The target was a DUF1828 domain-containing protein from Rickettsia.

Target sequence: MREILQDLSILFKNAKSVEEVCKNIVCITTPYLDRHNDYIQIYCTKDANDYVLTDDCWTLDNLEQSVLILDTARNEVLKAKLNKCGISRKGTELYIKTCEAELNIAQEIFARAIFEINSVELGL

Starting binder sequence: MSAERRREIERAFIRRLREVRDRGGTREEAREVFEEFVARYGGDAPDPLLVKRLRRIMRRFMKSLAARRR

Modelled complex:
Amino acid sequence: MREILQDLSILFKNAKSVEEVCKNIVCITTPYLDRHNDYIQIYCTKDANDYVLTDDCWTLDNLEQSVLILDTARNEVLKAKLNKCGISRKGTELYIKTCEAELNIAQEIFARAIFEINSVELGL
Amino acid sequence: MSAERRREIERAFIRRLREVRDRGGTREEAREVFEEFVARYGGDAPDPLLVKRLRRIMRRFMKSLAARRR
């Protein structure tokens, strides 16, 4: 587990920081800014032989939740972007399950997608 | 603690901060709310994800207060 944190720190050299939040959960602070001028943060956990990148519900919880519920067109645009990027959704949690070999690429795709969700009104 | 419980706590925290702002409260009053929530939910076995989110919410709120003064 400590070896995985060390490897992730090396792997994510472009991150502003990589820090262990608690056992088996690492927070990656990316250089991308959200709509509030805060750095986008992604959490990484290991599940057996796979890695999970998650936003811990931050993105959609802080977007206008009622707009997403009430507007079918906006939900379709969001779905299309998530599908294009390979991002899964459970409630308001966004996540990507990936392998170690793809982890750096998946993290960059995830960070950029979150940036775009924050920067574009989704036609809203 | 569960993600749903964390969201309930953070919504309550946001509500309390808005009440401070709406009555014209000080930055110190807002900090007291933050310390109250950290103490209440971080006491015996703090959930580090909750504490991190509360700090993130507080930072955003303080930025919002600074911007509104102008």

All structures and binding effects described here were predicted by a model, and experiments might show otherwise.

The first mutant carried L49F, in binder helix 3, where leucine had rested against target V21, I25 and Y43. It ranked lower than the starting design, which remained the running best. It could not be placed reliably on the target, so no contacts explained the loss.

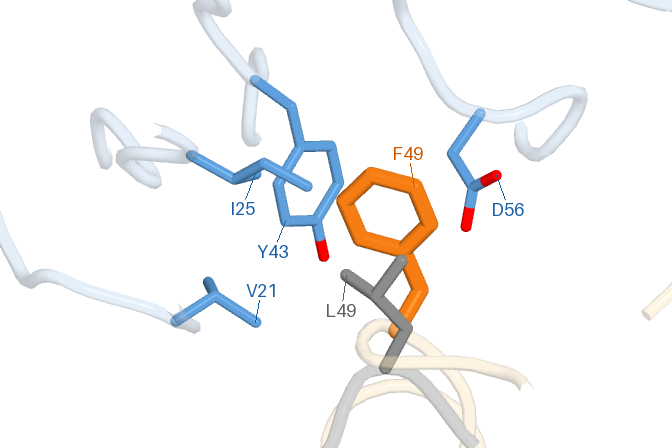
L49F near target V21, I25, Y43 and D56, with the old side chain gray, the new one orange and target residues blue. Throughout, dashed lines are the polar contacts of just the one model drawn; the text goes by what most predictions agree on, which may be fewer bonds.

P48W, K52W and R56H came together. Binder P48 had touched target V21 and C22, K52 had paired with target E19 and touched C27 and Y43, and R56 had leaned on target W58. Predicted affinity decreased, and the binding arrangement became uncertain. Two added tryptophans may have crowded the interface.

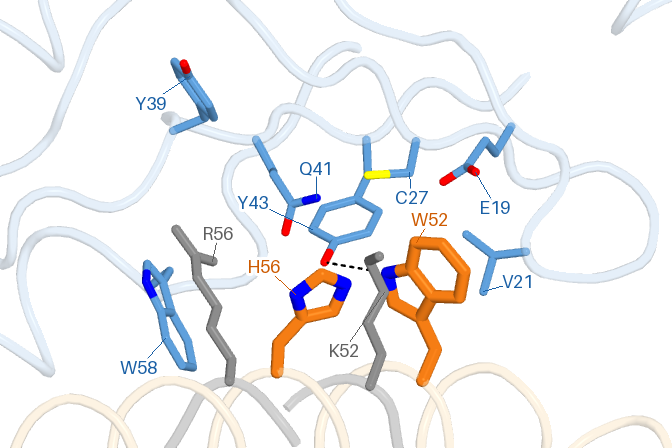
K52W and R56H near target E19, C27, Y43 and W58.

R53T, R56Q and R60L replaced three arginines that lay against target W58. R53 had also formed salt bridges to target D56 and D61, and R60 to target D34. This mutant was a poorer predicted binder, with no dependable placement. Losing positive charge opposite an acidic surface probably contributed.

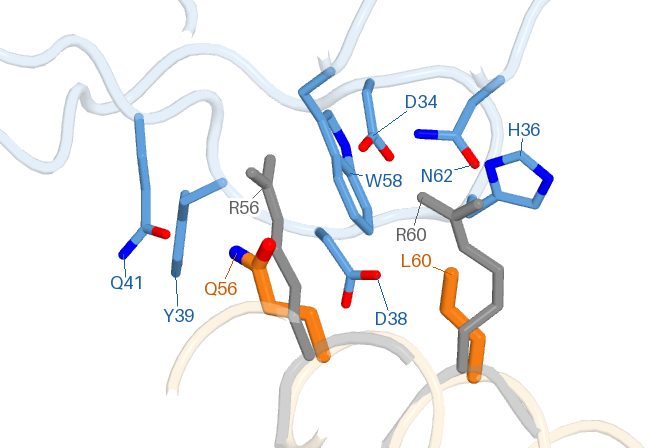
R56Q and R60L, overlaid on the earlier design's pose, near target D34, H36 and W58.

In R6K, R53Q and R56K, the same arginines at 53 and 56 changed along with R6, a helix 1 partner of target D56. The combination was expected to hurt. Its contacts could not be assigned, but lysine, although positive, may have lacked arginine's reach and hydrogen-bonding range.

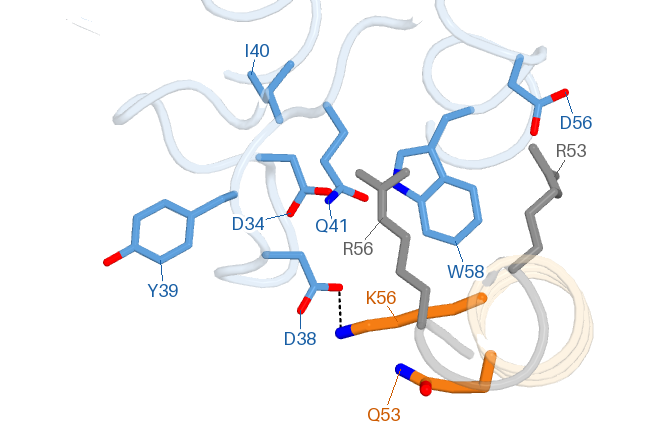
R56K and R53Q near target Q41, D56 and W58.

R56F, R59E and K63S altered a contact with target W58 and both lysine and arginine partners of target D38. The mutant ranked lower and found no clear position on the target. Glutamate at 59 might have been repelled by target D38, though that change was not tested alone.

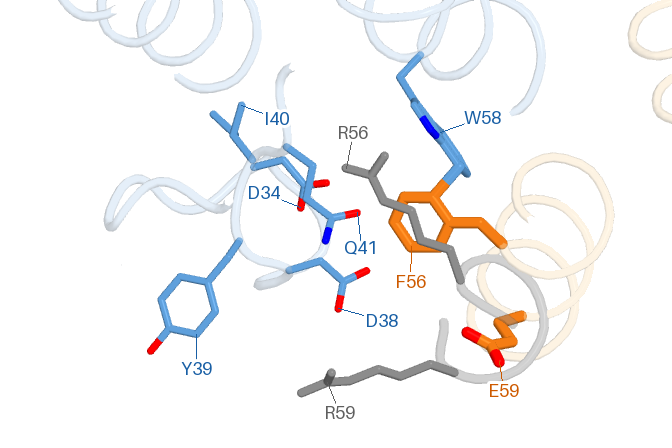
R56F and R59E near target D38 and W58.

E4H and I14R in helix 1, with A45E in a loop, changed residues that had no lasting target contact. Predicted affinity increased, and this mutant became the running best. Only R14 gained a steady interaction, a hydrogen bond to target N62. Its long polar side chain was a plausible source of the gain, but the other mutations could have contributed.

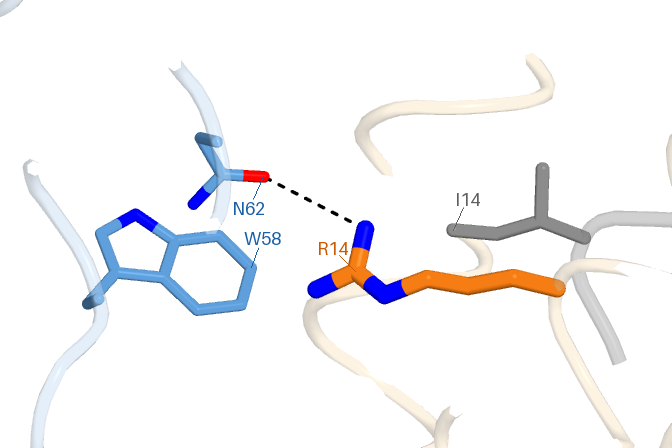
I14R near target W58 and N62.

R7K, R53F and R56Y followed. In the running best, R7 and R53 both formed salt bridges to target D56, while R56 hydrogen-bonded to target Q41 and touched W58. The mutations were expected to reduce affinity greatly. No reliable complex emerged; perhaps two rigid rings fitted badly where flexible arginines had been.

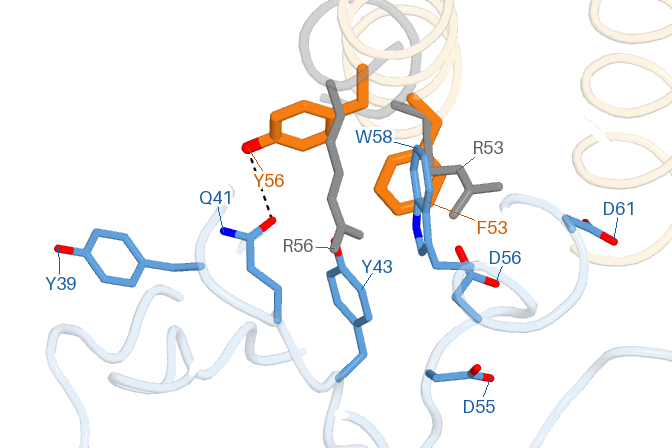
R53F and R56Y near target Q41, D56, W58 and D61.

Another mutant combined R14T, R56Y and R60H. These replaced the hydrogen-bond partners of target N62 and Q41, along with R60, which engaged target D34, H36 and D38. It ranked far lower, and its placement was unresolved. Histidine, shorter and mostly neutral, probably could not maintain the salt bridges at 60.

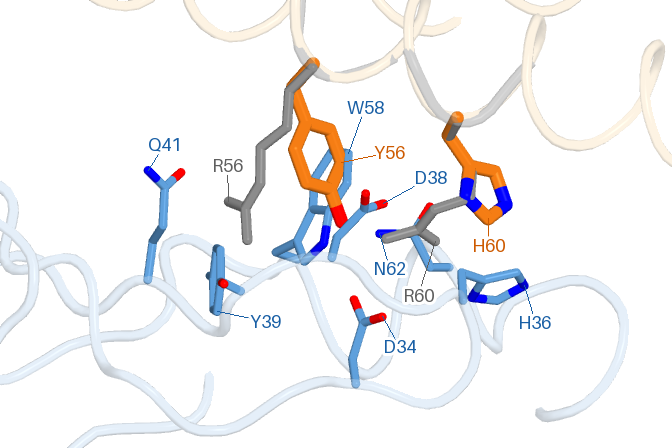
R60H and R56Y, overlaid on the earlier design's pose, near target D34, H36, D38 and Q41.

R7A alone removed a helix 1 salt bridge to target D56. The mutant was a better predicted binder and became the running best. A7 nestled against target C57, binder A3 reached target D56, and binder H4 met target K90 and E93, although L49 and K52 lost some packing. The small side chain apparently let helix 1 settle closer, outweighing the lost charge pair.

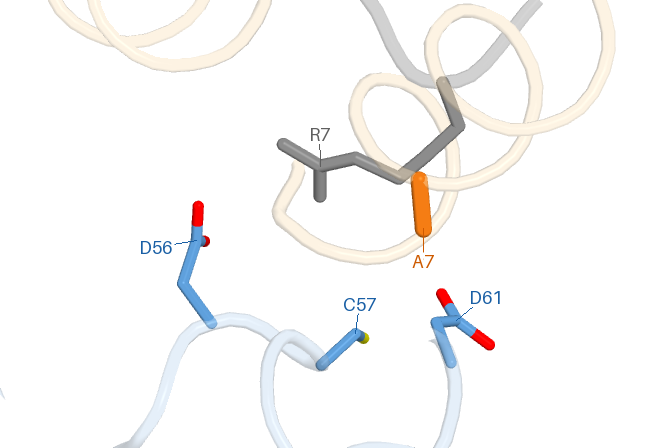
R7A near target D56, C57 and D61.

L49M, K52H and R53L remodelled helix 3. L49 had touched target Y43, and K52 only grazed target V21, C27 and Q41. R53 had made polar contacts with target Y43, D55 and D56 while lying against W58. The set was expected to enhance affinity and was carried forward. M49 spread across target I25, Y43 and D56; H52 touched target V21 and hydrogen-bonded to Y43; L53 fitted against target Y43, D56 and W58. Better packing around the tyrosine likely compensated for the lost salt bridge, though no single mutation could be credited.

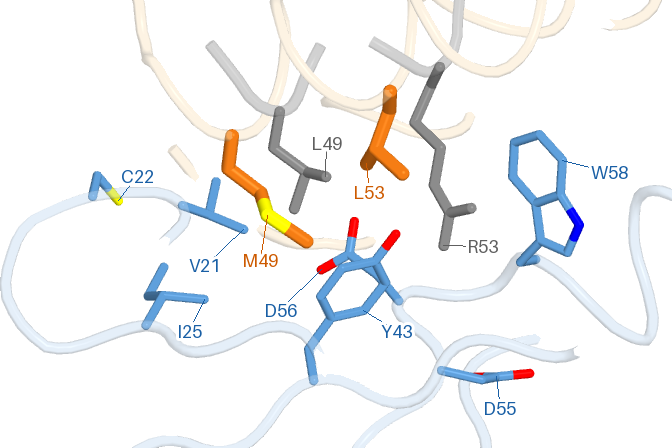
R53L and L49M near target I25, Y43, D56 and W58.

E36R reversed a charge in binder helix 2, at a position without steady target contact. Predicted affinity was essentially unchanged, and the mutation was not kept. The arginine did not engage the target either, which probably explained its small effect.

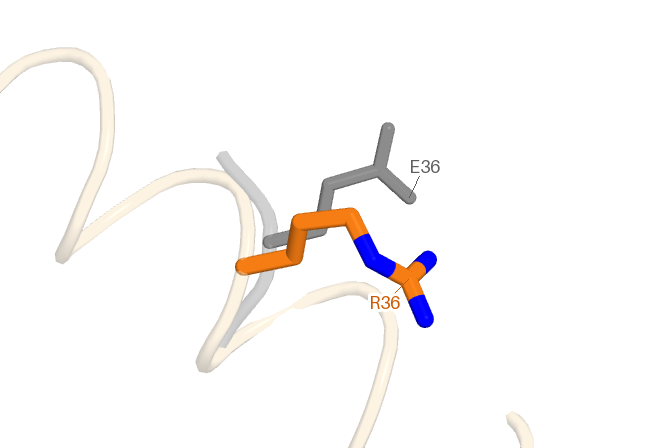
E36R, with no target residue close enough to draw.

H52E, L53I and I57V changed the binder residues lying along target V21, Y43, D56 and W58. Predicted affinity decreased sharply, leaving no trustworthy arrangement to inspect. Glutamate may have suited this partly nonpolar, acidic surface poorly, and beta-branched isoleucine might not have reproduced leucine's fit.

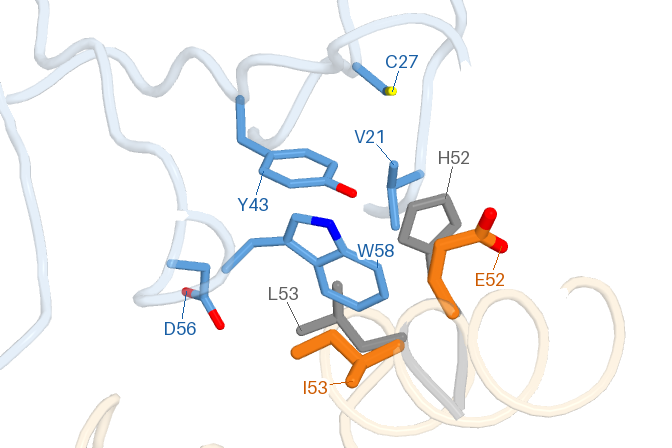
L53I and H52E, overlaid on the earlier design's pose, near target V21, Y43 and W58.

Of the residues changed by E10L, R40Y and R59A, helix 1 residue E10 sat near the like-charged target D56, while R40 and, by now, R59 made no persistent contact. The mutant ranked higher and became the running best. L10 touched target W58, whereas Y40 and A59 stayed unengaged. Exchanging charge repulsion for nonpolar contact was the likeliest explanation.

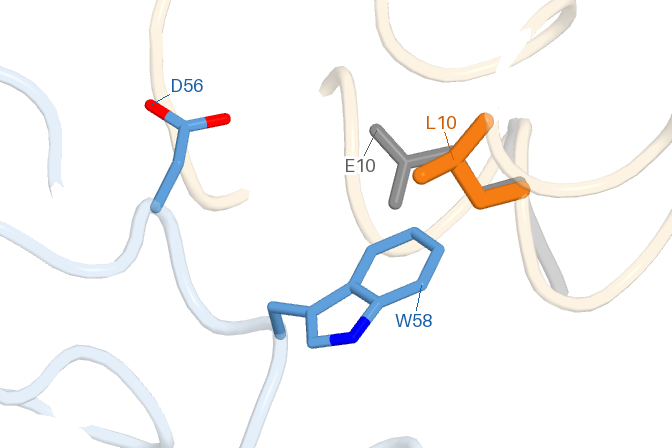
E10L near target D56 and W58.

R14N, M49F and R60P were then combined. R14 had contacted target N62 and Q65, M49 the patch around target Y43, and R60 target D34, H36, D38 and N62. This was a poorer predicted binder. F49 added contacts with target V21 and C22, but N14 and P60 disengaged, and binder K63 lost its salt bridge to target D38. Those losses, perhaps with proline distorting the helix, probably exceeded any packing benefit.

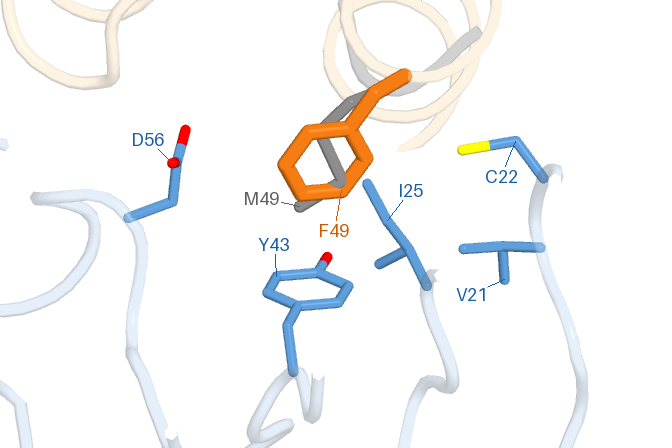
M49F near target V21, C22, I25, Y43 and D56.

R14H, L53F and K63H altered, respectively, the hydrogen bond to target N62, the packing against target Y43, D56 and W58, and a salt bridge to target D38. The mutant ranked far lower. F53 kept leucine's partners, but H14 scarcely reached target N62, H63 lost steady contact, and binder L10 left target W58. The histidines were plausibly too short and too weakly charged, although the bulkier F53 may have shared the blame.

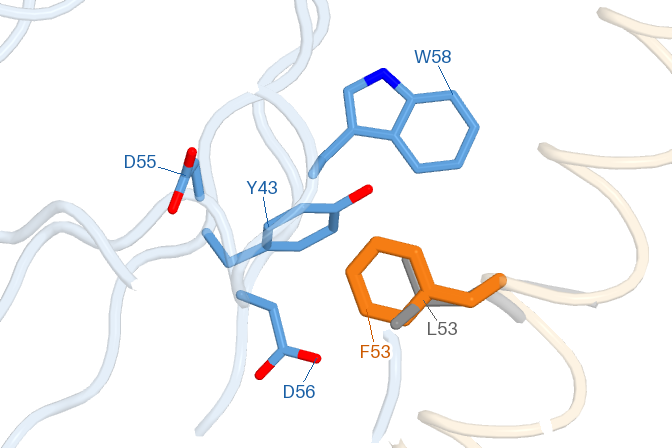
L53F near target Y43, D56 and W58.

I57A, S64E and R68A all lay in helix 3, and of the old residues only I57 held a steady contact, with target W58. The mutations were expected to help and entered the running best. A57 still touched target W58, which gained binder R60 as a neighbour and lost L10. E64 brushed target H36, whose backbone accepted a hydrogen bond from binder K63. Alanine may have allowed a closer approach, though its effect was not isolated.

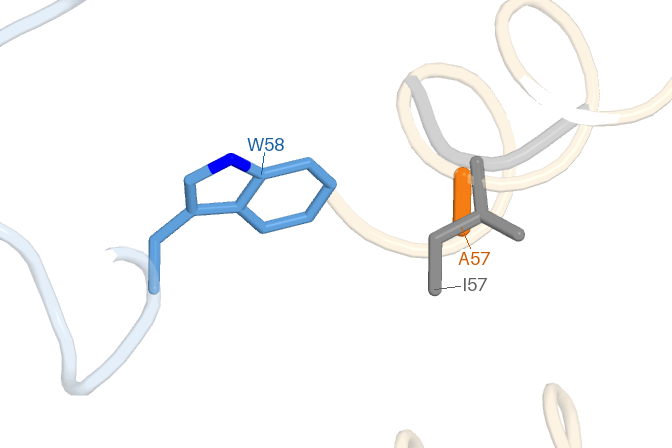
I57A beside target W58.

R27L and F34L in helix 2, with G43A in a loop, changed binder residues lacking stable target contacts. The mutant ranked about the same and was not adopted. The replacements also stayed out of the interface, consistent with that result.

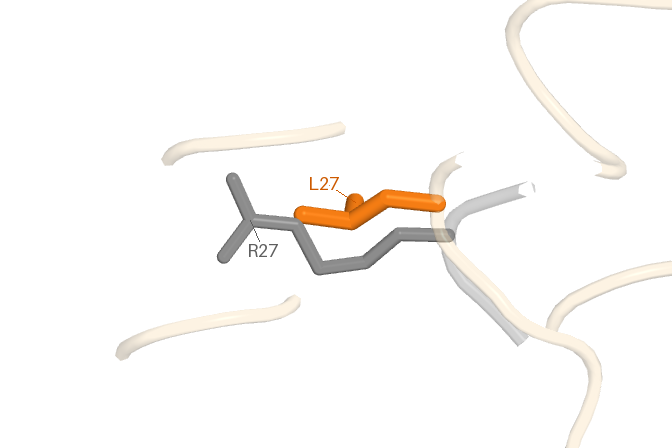
R27L, with no target residue near enough to show.

The best design overall carried E4H, R7A, E10L, I14R, R40Y, A45E, L49M, K52H, R53L, I57A, R59A, S64E and R68A. It ranked far higher than the start, and its interface was predicted with confidence.

Its sequence was: MSAHRRAEILRAFRRRLREVRDRGGTREEAREVFEEFVAYYGGDEPDPMLVHLLRRAMARFMKELAAARR

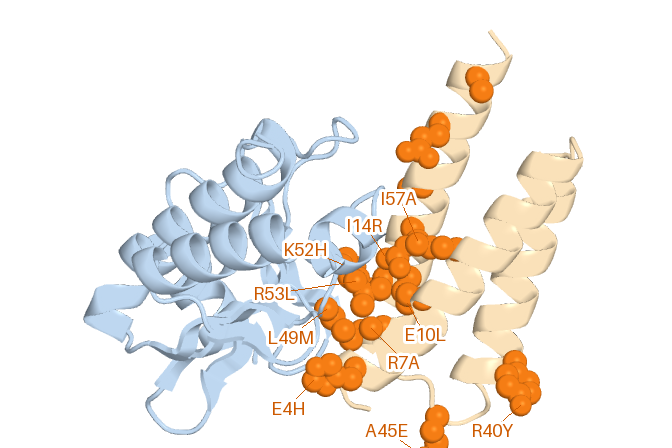
The final complex, with the target pale blue, the binder pale orange and side chains that differ from the start as orange spheres.

The predictions favored a binder whose helix 3 packed closely around target Y43 and W58, using flexible methionine at 49, hydrogen-bonding histidine at 52, leucine at 53 and small alanine at 57. Beside this patch they favored long, positive side chains: R56 for target Q41 and Y43, R60 for target D34, H36, D38 and N62, and K63 for target D38 and the nearby backbone. On helix 1, the preferred pattern was a small residue at 7, no negative charge at 10, and arginines at 6, 11 and 14 facing target D56, D61 and N62, respectively.

The predictions disfavored phenylalanine at 49 or 53, glutamate or tryptophan at 52, and replacement of binder R14, R56, R60 or K63, although nearly all of that evidence came from combined mutations. Not every salt bridge was worth keeping: designs that traded those at binder positions 7 and 53 for close packing ranked higher.